# Side-chain substitutions in a minibinder against AllR

The target was AllR, a helix-turn-helix transcriptional repressor from Acinetobacter. The site combined a helical surface, bearing both hydrophobic and basic side chains, with neighbouring strands and loops.

Target sequence: MTEKATVKSASKVIKALKGLTGHSLTGVKLNDLAKRLGENPAQTFRQLQTLIEEGLAIQMDDGSYALGRELLAIAHAHSDEVNRAQNHITEHVQRVTARTNQIKSGS

Starting 82-residue binder: GLSPEQEEVREYLEDARFFAEYALRVAREDPENEGKIRERLDVLETISEELEEAGVGEPVRERLDAAMRALREALAARERRQ

Backbone model:
Amino acid sequence: MTEKATVKSASKVIKALKGLTGHSLTGVKLNDLAKRLGENPAQTFRQLQTLIEEGLAIQMDDGSYALGRELLAIAHAHSDEVNRAQNHITEHVQRVTARTNQIKSGS
Amino acid sequence: GLSPEQEEVREYLEDARFFAEYALRVAREDPENEGKIRERLDVLETISEELEEAGVGEPVRERLDAAMRALREALAARERRQ
Repeated sequence: MTEKATVKSASKVIKALKGLTGHSLTGVKLNDLAKRLGENPAQTFRQLQTLIEEGLAIQMDDGSYALGRELLAIAHAHSDEVNRAQNHITEHVQRVTARTNQIKSGS
Repeated sequence: GLSPEQEEVREYLEDARFFAEYALRVAREDPENEGKIRERLDVLETISEELEEAGVGEPVRERLDAAMRALREALAARERRQ
């Protein structure tokens, strides 16, 4: 058994975040989420409030909970990094191709 | 200090009290939102049943009861206006 460097309360908040998976559009009721996590509703409520404060969850108009915009923003930032890297590779290939065509054309 | 079991109960009671106060605010701040009111009532009822079965937290149970009464009145007032 290895020593753990984790914080239990943070782990539970992350489990609550993962529990919102599949409910992004319709949301999930607090009691249902608590039951699925095997936790009491008051504790699950606190975890959801933490996620809402950080923008990772929202409470919908009907009182259910769903994933928040901050999660999408994080994923989008990664997608931007991938796009920039790909553009760099594309530009390099274009420069090599242009030089190759000059060589083939003679001079 | 407290034993592990006593600390767990203390934490649940604190969480329950916090939720009761949070739930009550919807009756003042958003009394027309039936969905939020019913969601909070469902959760309050679940917590109240758990505390009653455990036989603990009378001051917290009083707060839960007050919140449930306020939310039920908010729903009743909405129905009278329809």

All structures and binding outcomes described here were computed rather than measured.

In the starting model, binder helix 1 lay against target Ala42, Phe45 and Arg46, while helix 2 ran past target Lys29, Leu30, Asn31 and Pro41. Each mutant was built on and compared with the baseline, the best design up to that point.

## 1. I47T

Binder Ile47, in helix 2, rested against target Ala42. In the I47T mutant, the predicted interaction was weakened, and isoleucine stayed. The binder could not be placed reliably. Threonine is also branched but smaller and more polar, so it may have supplied too little hydrophobic surface.

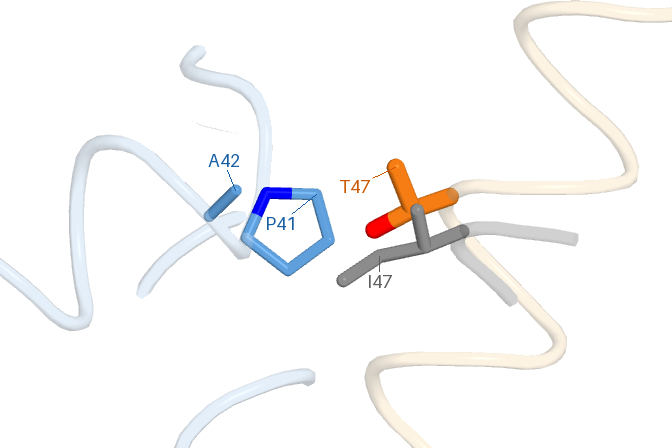
I47T near target Pro41 and Ala42, with the old side chain gray, the new one orange and target residues blue. Each close-up shows one of several predicted models, with close polar atoms joined by dashes; the text goes by what most predictions agree on, which may be fewer bonds.

## 2. G35A

Binder Gly35, early in helix 2, only grazed target Asp62 and Gly63. With G35A, predicted binding improved greatly, and this became the baseline. Ala35 packed against Asp62. Elsewhere, binder Tyr22 gained a hydrogen bond to target Gln59, although binder Asp30 approached the like-charged target Asp61. The added methyl group probably filled a small gap and steadied the helix.

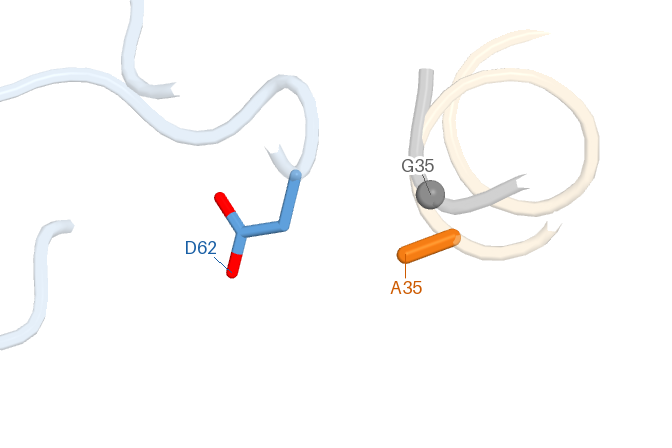
G35A beside target Asp62.

## 3. D15Y and Y22V

In helix 1, binder Asp15 touched target Ala42 and formed a salt bridge with Arg46, while binder Tyr22 contacted target Phe45 and Gln59. Carrying D15Y and Y22V, the binder was predicted to bind far less readily, and neither was kept. No dependable binding geometry emerged. Losing the charge pair, the aromatic contact or both could have been responsible.

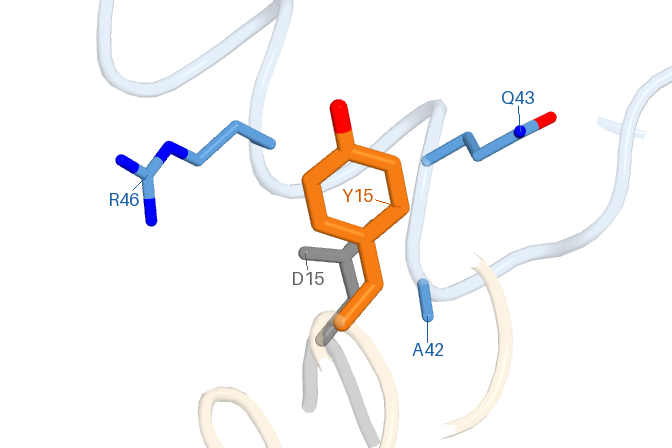
D15Y with target Ala42, Gln43 and Arg46.

## 4. Y22R and A35G

Y22R replaced the binder ring that met target Phe45 and Gln59, and A35G removed the methyl group against target Asp62. The modelled complex was likely looser than the baseline, which stood. Arg22 still lay on Phe45 but hydrogen-bonded to target Gln49, and Gly35 scarcely reached the target loop. Binder Arg40 gained hydrogen bonds to target Gln59 and Tyr65. Undoing G35A plausibly contributed, though this pair could not apportion the loss.

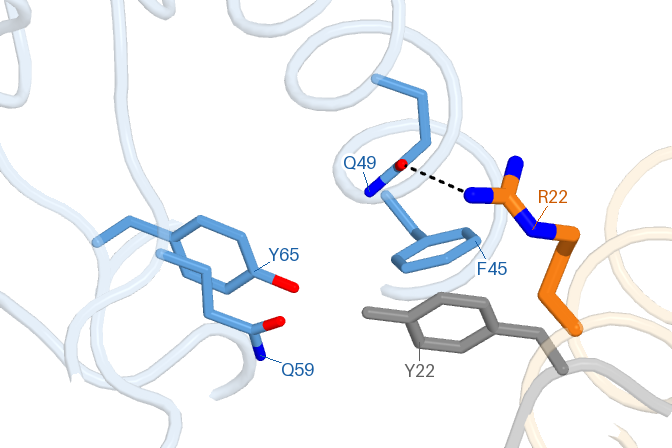
Y22R among target Phe45, Gln49, Gln59 and Tyr65.

## 5. I47M

I47M put a longer, unbranched side chain where binder Ile47 met target Ala42. This binder was expected to stick far worse than the baseline and was dropped. Its position on the target was uncertain. Since methionine is also hydrophobic, isoleucine's compact shape seemed to matter as well.

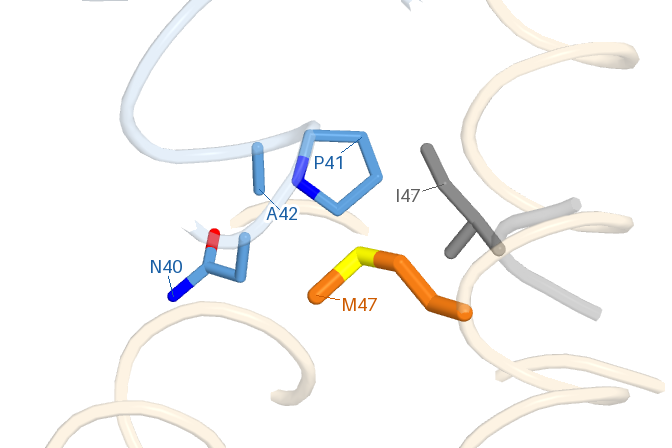
I47M near target Asn40, Pro41 and Ala42.

## 6. F19Y

Binder Phe19, in helix 1, lay against target Phe45. Against the baseline, F19Y was predicted to make a better binder, and it was carried forward. Tyr19 kept the Phe45 contact and also reached target Leu30. The hydroxyl gained no evident hydrogen bond to the target, so the benefit probably came from broader coverage of this hydrophobic patch.

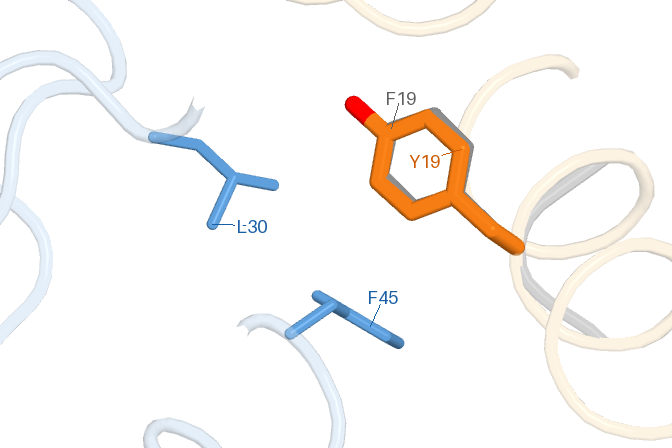
F19Y with target Leu30 and Phe45.

## 7. A66E

Binder Ala66, in helix 3, had no persistent contact with the target. In the A66E mutant, the predicted interaction was roughly preserved, and the baseline was left alone. Glu66 found no lasting partner either, presumably lying too far from the interface to matter.

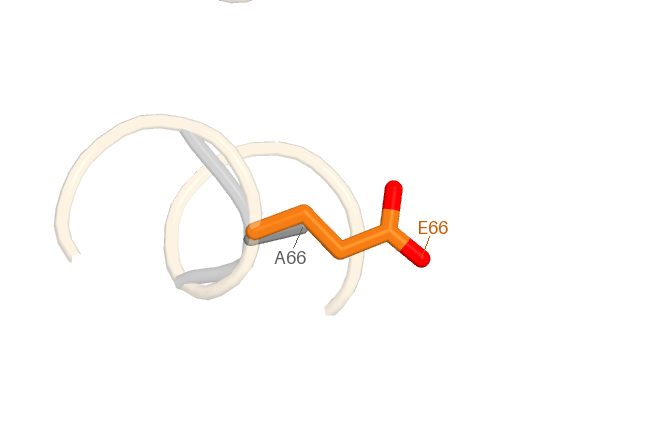
A66E, with no target residue near enough to be drawn.

## 8. E39D and I47A

In helix 2, binder Glu39 lay against target Lys29 and Gly63 and hydrogen-bonded to the Leu30 backbone, while binder Ile47 touched target Pro41 and Ala42. With E39D and I47A, predicted binding worsened, and both were discarded. Asp39 merely brushed its neighbours, without the backbone bond, and Ala47 hardly reached Pro41. Both side chains appeared too short, but their effects could not be separated.

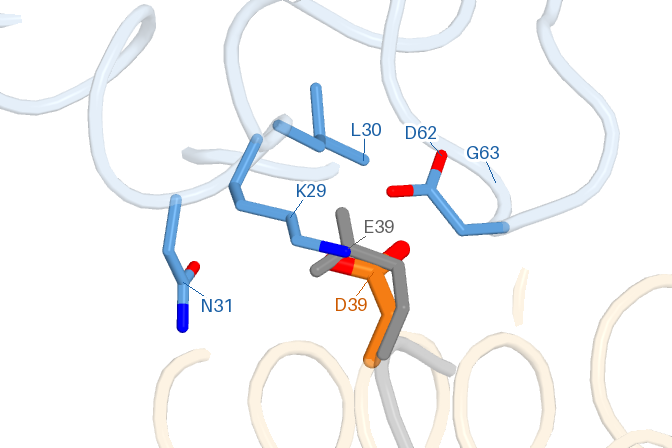
E39D among target Lys29, Leu30, Asn31, Asp62 and Gly63.

## 9. V43L

Binder Val43, in helix 2, sat against target Leu30. Carrying V43L, the binder was predicted to bind much less readily, so valine remained. There was no trustworthy arrangement to inspect, but the space beside Leu30 may have been too tight for leucine's extra carbon and different branching.

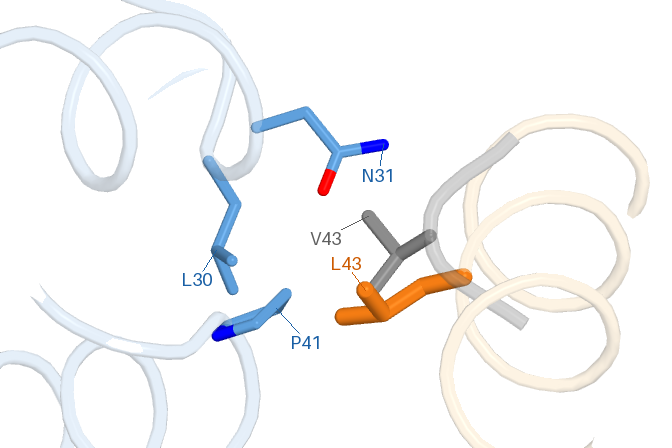
V43L near target Leu30, Asn31 and Pro41.

## 10. K36N and L64V

Binder Lys36, in helix 2, touched target Gly63, whereas binder Leu64, in helix 3, made no stable target contact. The modelled complex bearing K36N and L64V was likely tighter, and both entered the baseline. Asn36 still touched Gly63, and Val64 stayed off the interface. Binder Arg40 gained hydrogen bonds to target Tyr65 and the Gly63 backbone, binder Val43 reached target Pro41, and binder Asp30 no longer sat close to target Asp61. Although two packing contacts were lost, a small reseating may have improved the fit. Neither substitution could be credited alone.

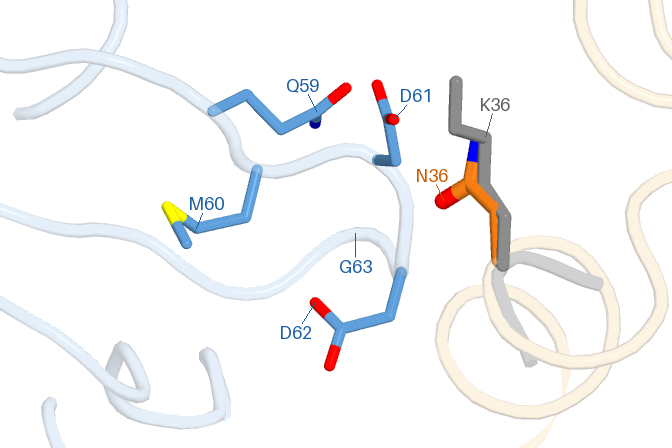
K36N beside the target segment from Gln59 to Gly63.

## 11. D15V

D15V removed the charge from binder Asp15, which touched target Ala42 and paired with Arg46. The mutant was expected to stick worse than the baseline and was set aside. Val15 still packed against both residues, but the salt bridge was gone, as was the contact between binder Phe18 and Arg46. Packing alone apparently could not replace charge pairing.

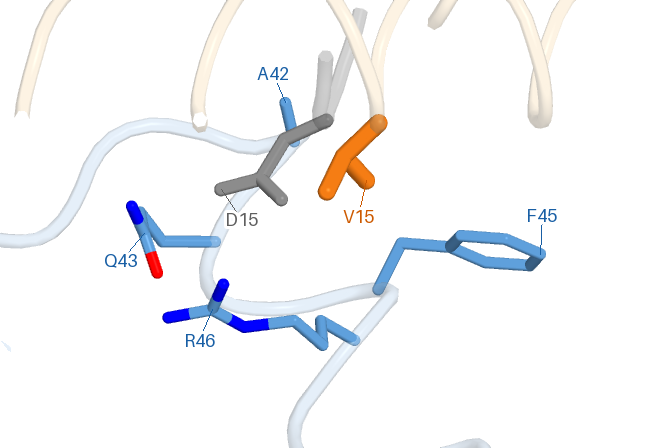
D15V with target Ala42, Gln43, Phe45 and Arg46.

## 12. D15R

D15R reversed the charge of binder Asp15, the partner of target Arg46. It was predicted to leave a far poorer binder, and aspartate was retained. No convincing complex was obtained. A bulky cation facing Arg46 would add repulsion to the loss of the salt bridge, which could explain a heavier penalty than valine's.

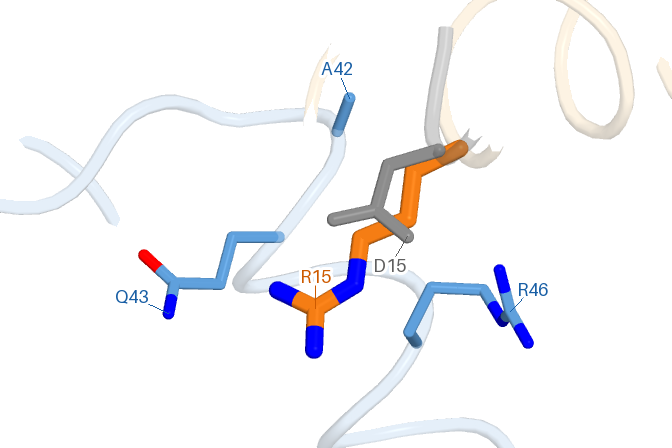
D15R laid onto the earlier design's pose, near target Ala42, Gln43 and Arg46.

## 13. Y22R

Binder Tyr22 lay on target Phe45 and hydrogen-bonded to Gln59. With Y22R alone, the predicted interaction was weakened, and tyrosine stayed. Arg22 again kept the Phe45 contact and exchanged Gln59 for target Gln49. Its flat guanidinium group and long chain probably stood in only partly for the phenol ring.

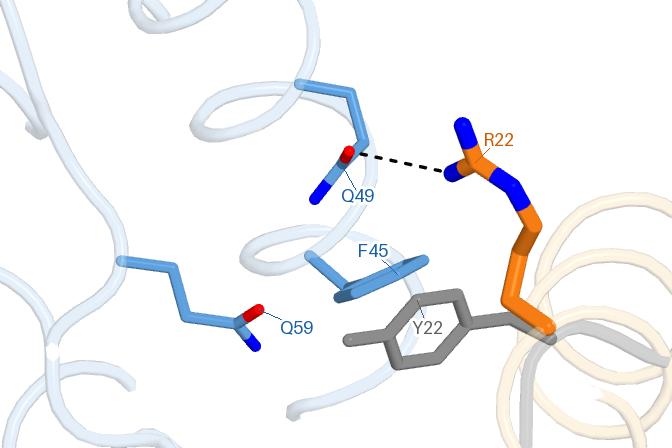
Y22R with target Phe45, Gln49 and Gln59.

## 14. Y22L

Y22L placed a purely aliphatic side chain where binder Tyr22 bridged target Phe45 and Gln59. Predicted binding worsened sharply, and the baseline held. Leu22 touched Phe45 but could offer no side-chain hydrogen bond. Together with arginine's milder loss, this suggested that the position benefited from both a flat face and a polar tip.

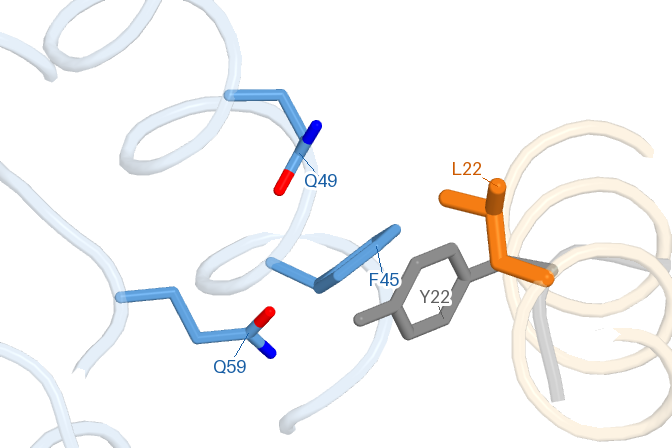
Y22L with target Phe45, Gln49 and Gln59.

## 15. V43Y

Binder Val43 now nestled against both Leu30 and Pro41 of the target. Carrying V43Y, the binder was predicted to bind far less readily, and the substitution was rejected. As with leucine, its placement was unresolved, consistent with a space too small for a larger side chain.

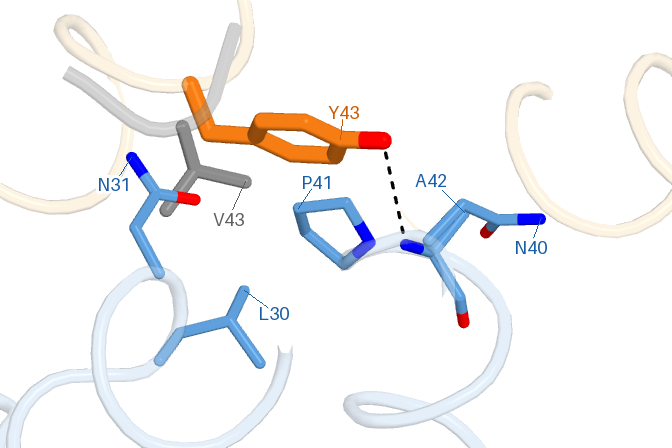
V43Y among target Leu30, Asn31, Asn40, Pro41 and Ala42.

## 16. D42Q and V43N

In helix 2, the backbone of binder Asp42 hydrogen-bonded to target Asn31, while binder Val43 met target Leu30 and Pro41. The modelled complex bearing D42Q and V43N was likely looser, and neither was adopted. Gln42 only skimmed Asn31. Asn43 kept Leu30 and hydrogen-bonded to Asn31 but lost Pro41. A polar amide may have suited this hydrophobic spot poorly, though D42Q could equally have contributed.

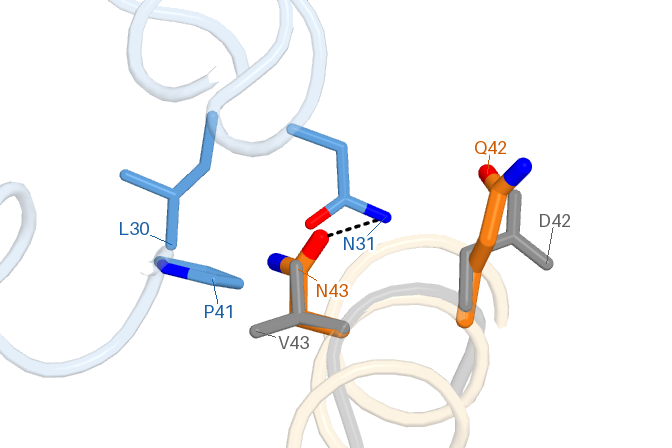
V43N and D42Q near target Leu30, Asn31 and Pro41.

## The best design and what AllR wants

The best design was mutant 10, carrying F19Y, G35A, K36N and L64V. It was predicted to bind far better than the start, with a confidently modelled interface.

Final sequence: GLSPEQEEVREYLEDARFYAEYALRVAREDPENEANIRERLDVLETISEELEEAGVGEPVRERVDAAMRALREALAARERRQ

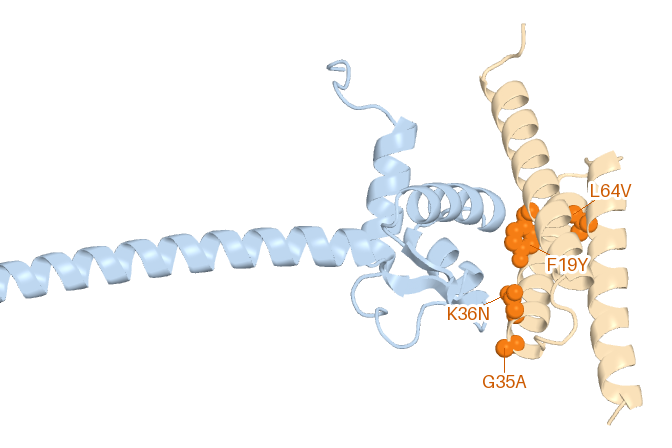
The whole final complex, with the target pale blue, the binder pale orange and side chains that differ from the start as orange spheres.

On binder helix 1, the predictions favored an acidic Asp15 opposite target Arg46 and an aromatic cluster of Phe18, Tyr19 and Tyr22 around target Phe45. The two tyrosines extended that cluster to target Leu30 and Gln59, respectively.

On binder helix 2, they favored compact hydrophobic side chains: Ala35 against target Asp62, and Val43 against target Leu30 and Pro41. Binder Ile47 was also preferred to its replacements, although it was not a steady contact in the final model. Polar residues completed this face, with binder Asn36 and Arg40 at target Gly63, binder Glu39 at target Lys29, and binder Asp42 and Thr46 at target Asn31. None of these was tested alone.

The predictions argued against removing or reversing the charge at binder position 15, replacing Tyr22, or enlarging Val43, where even one extra carbon brought a large loss.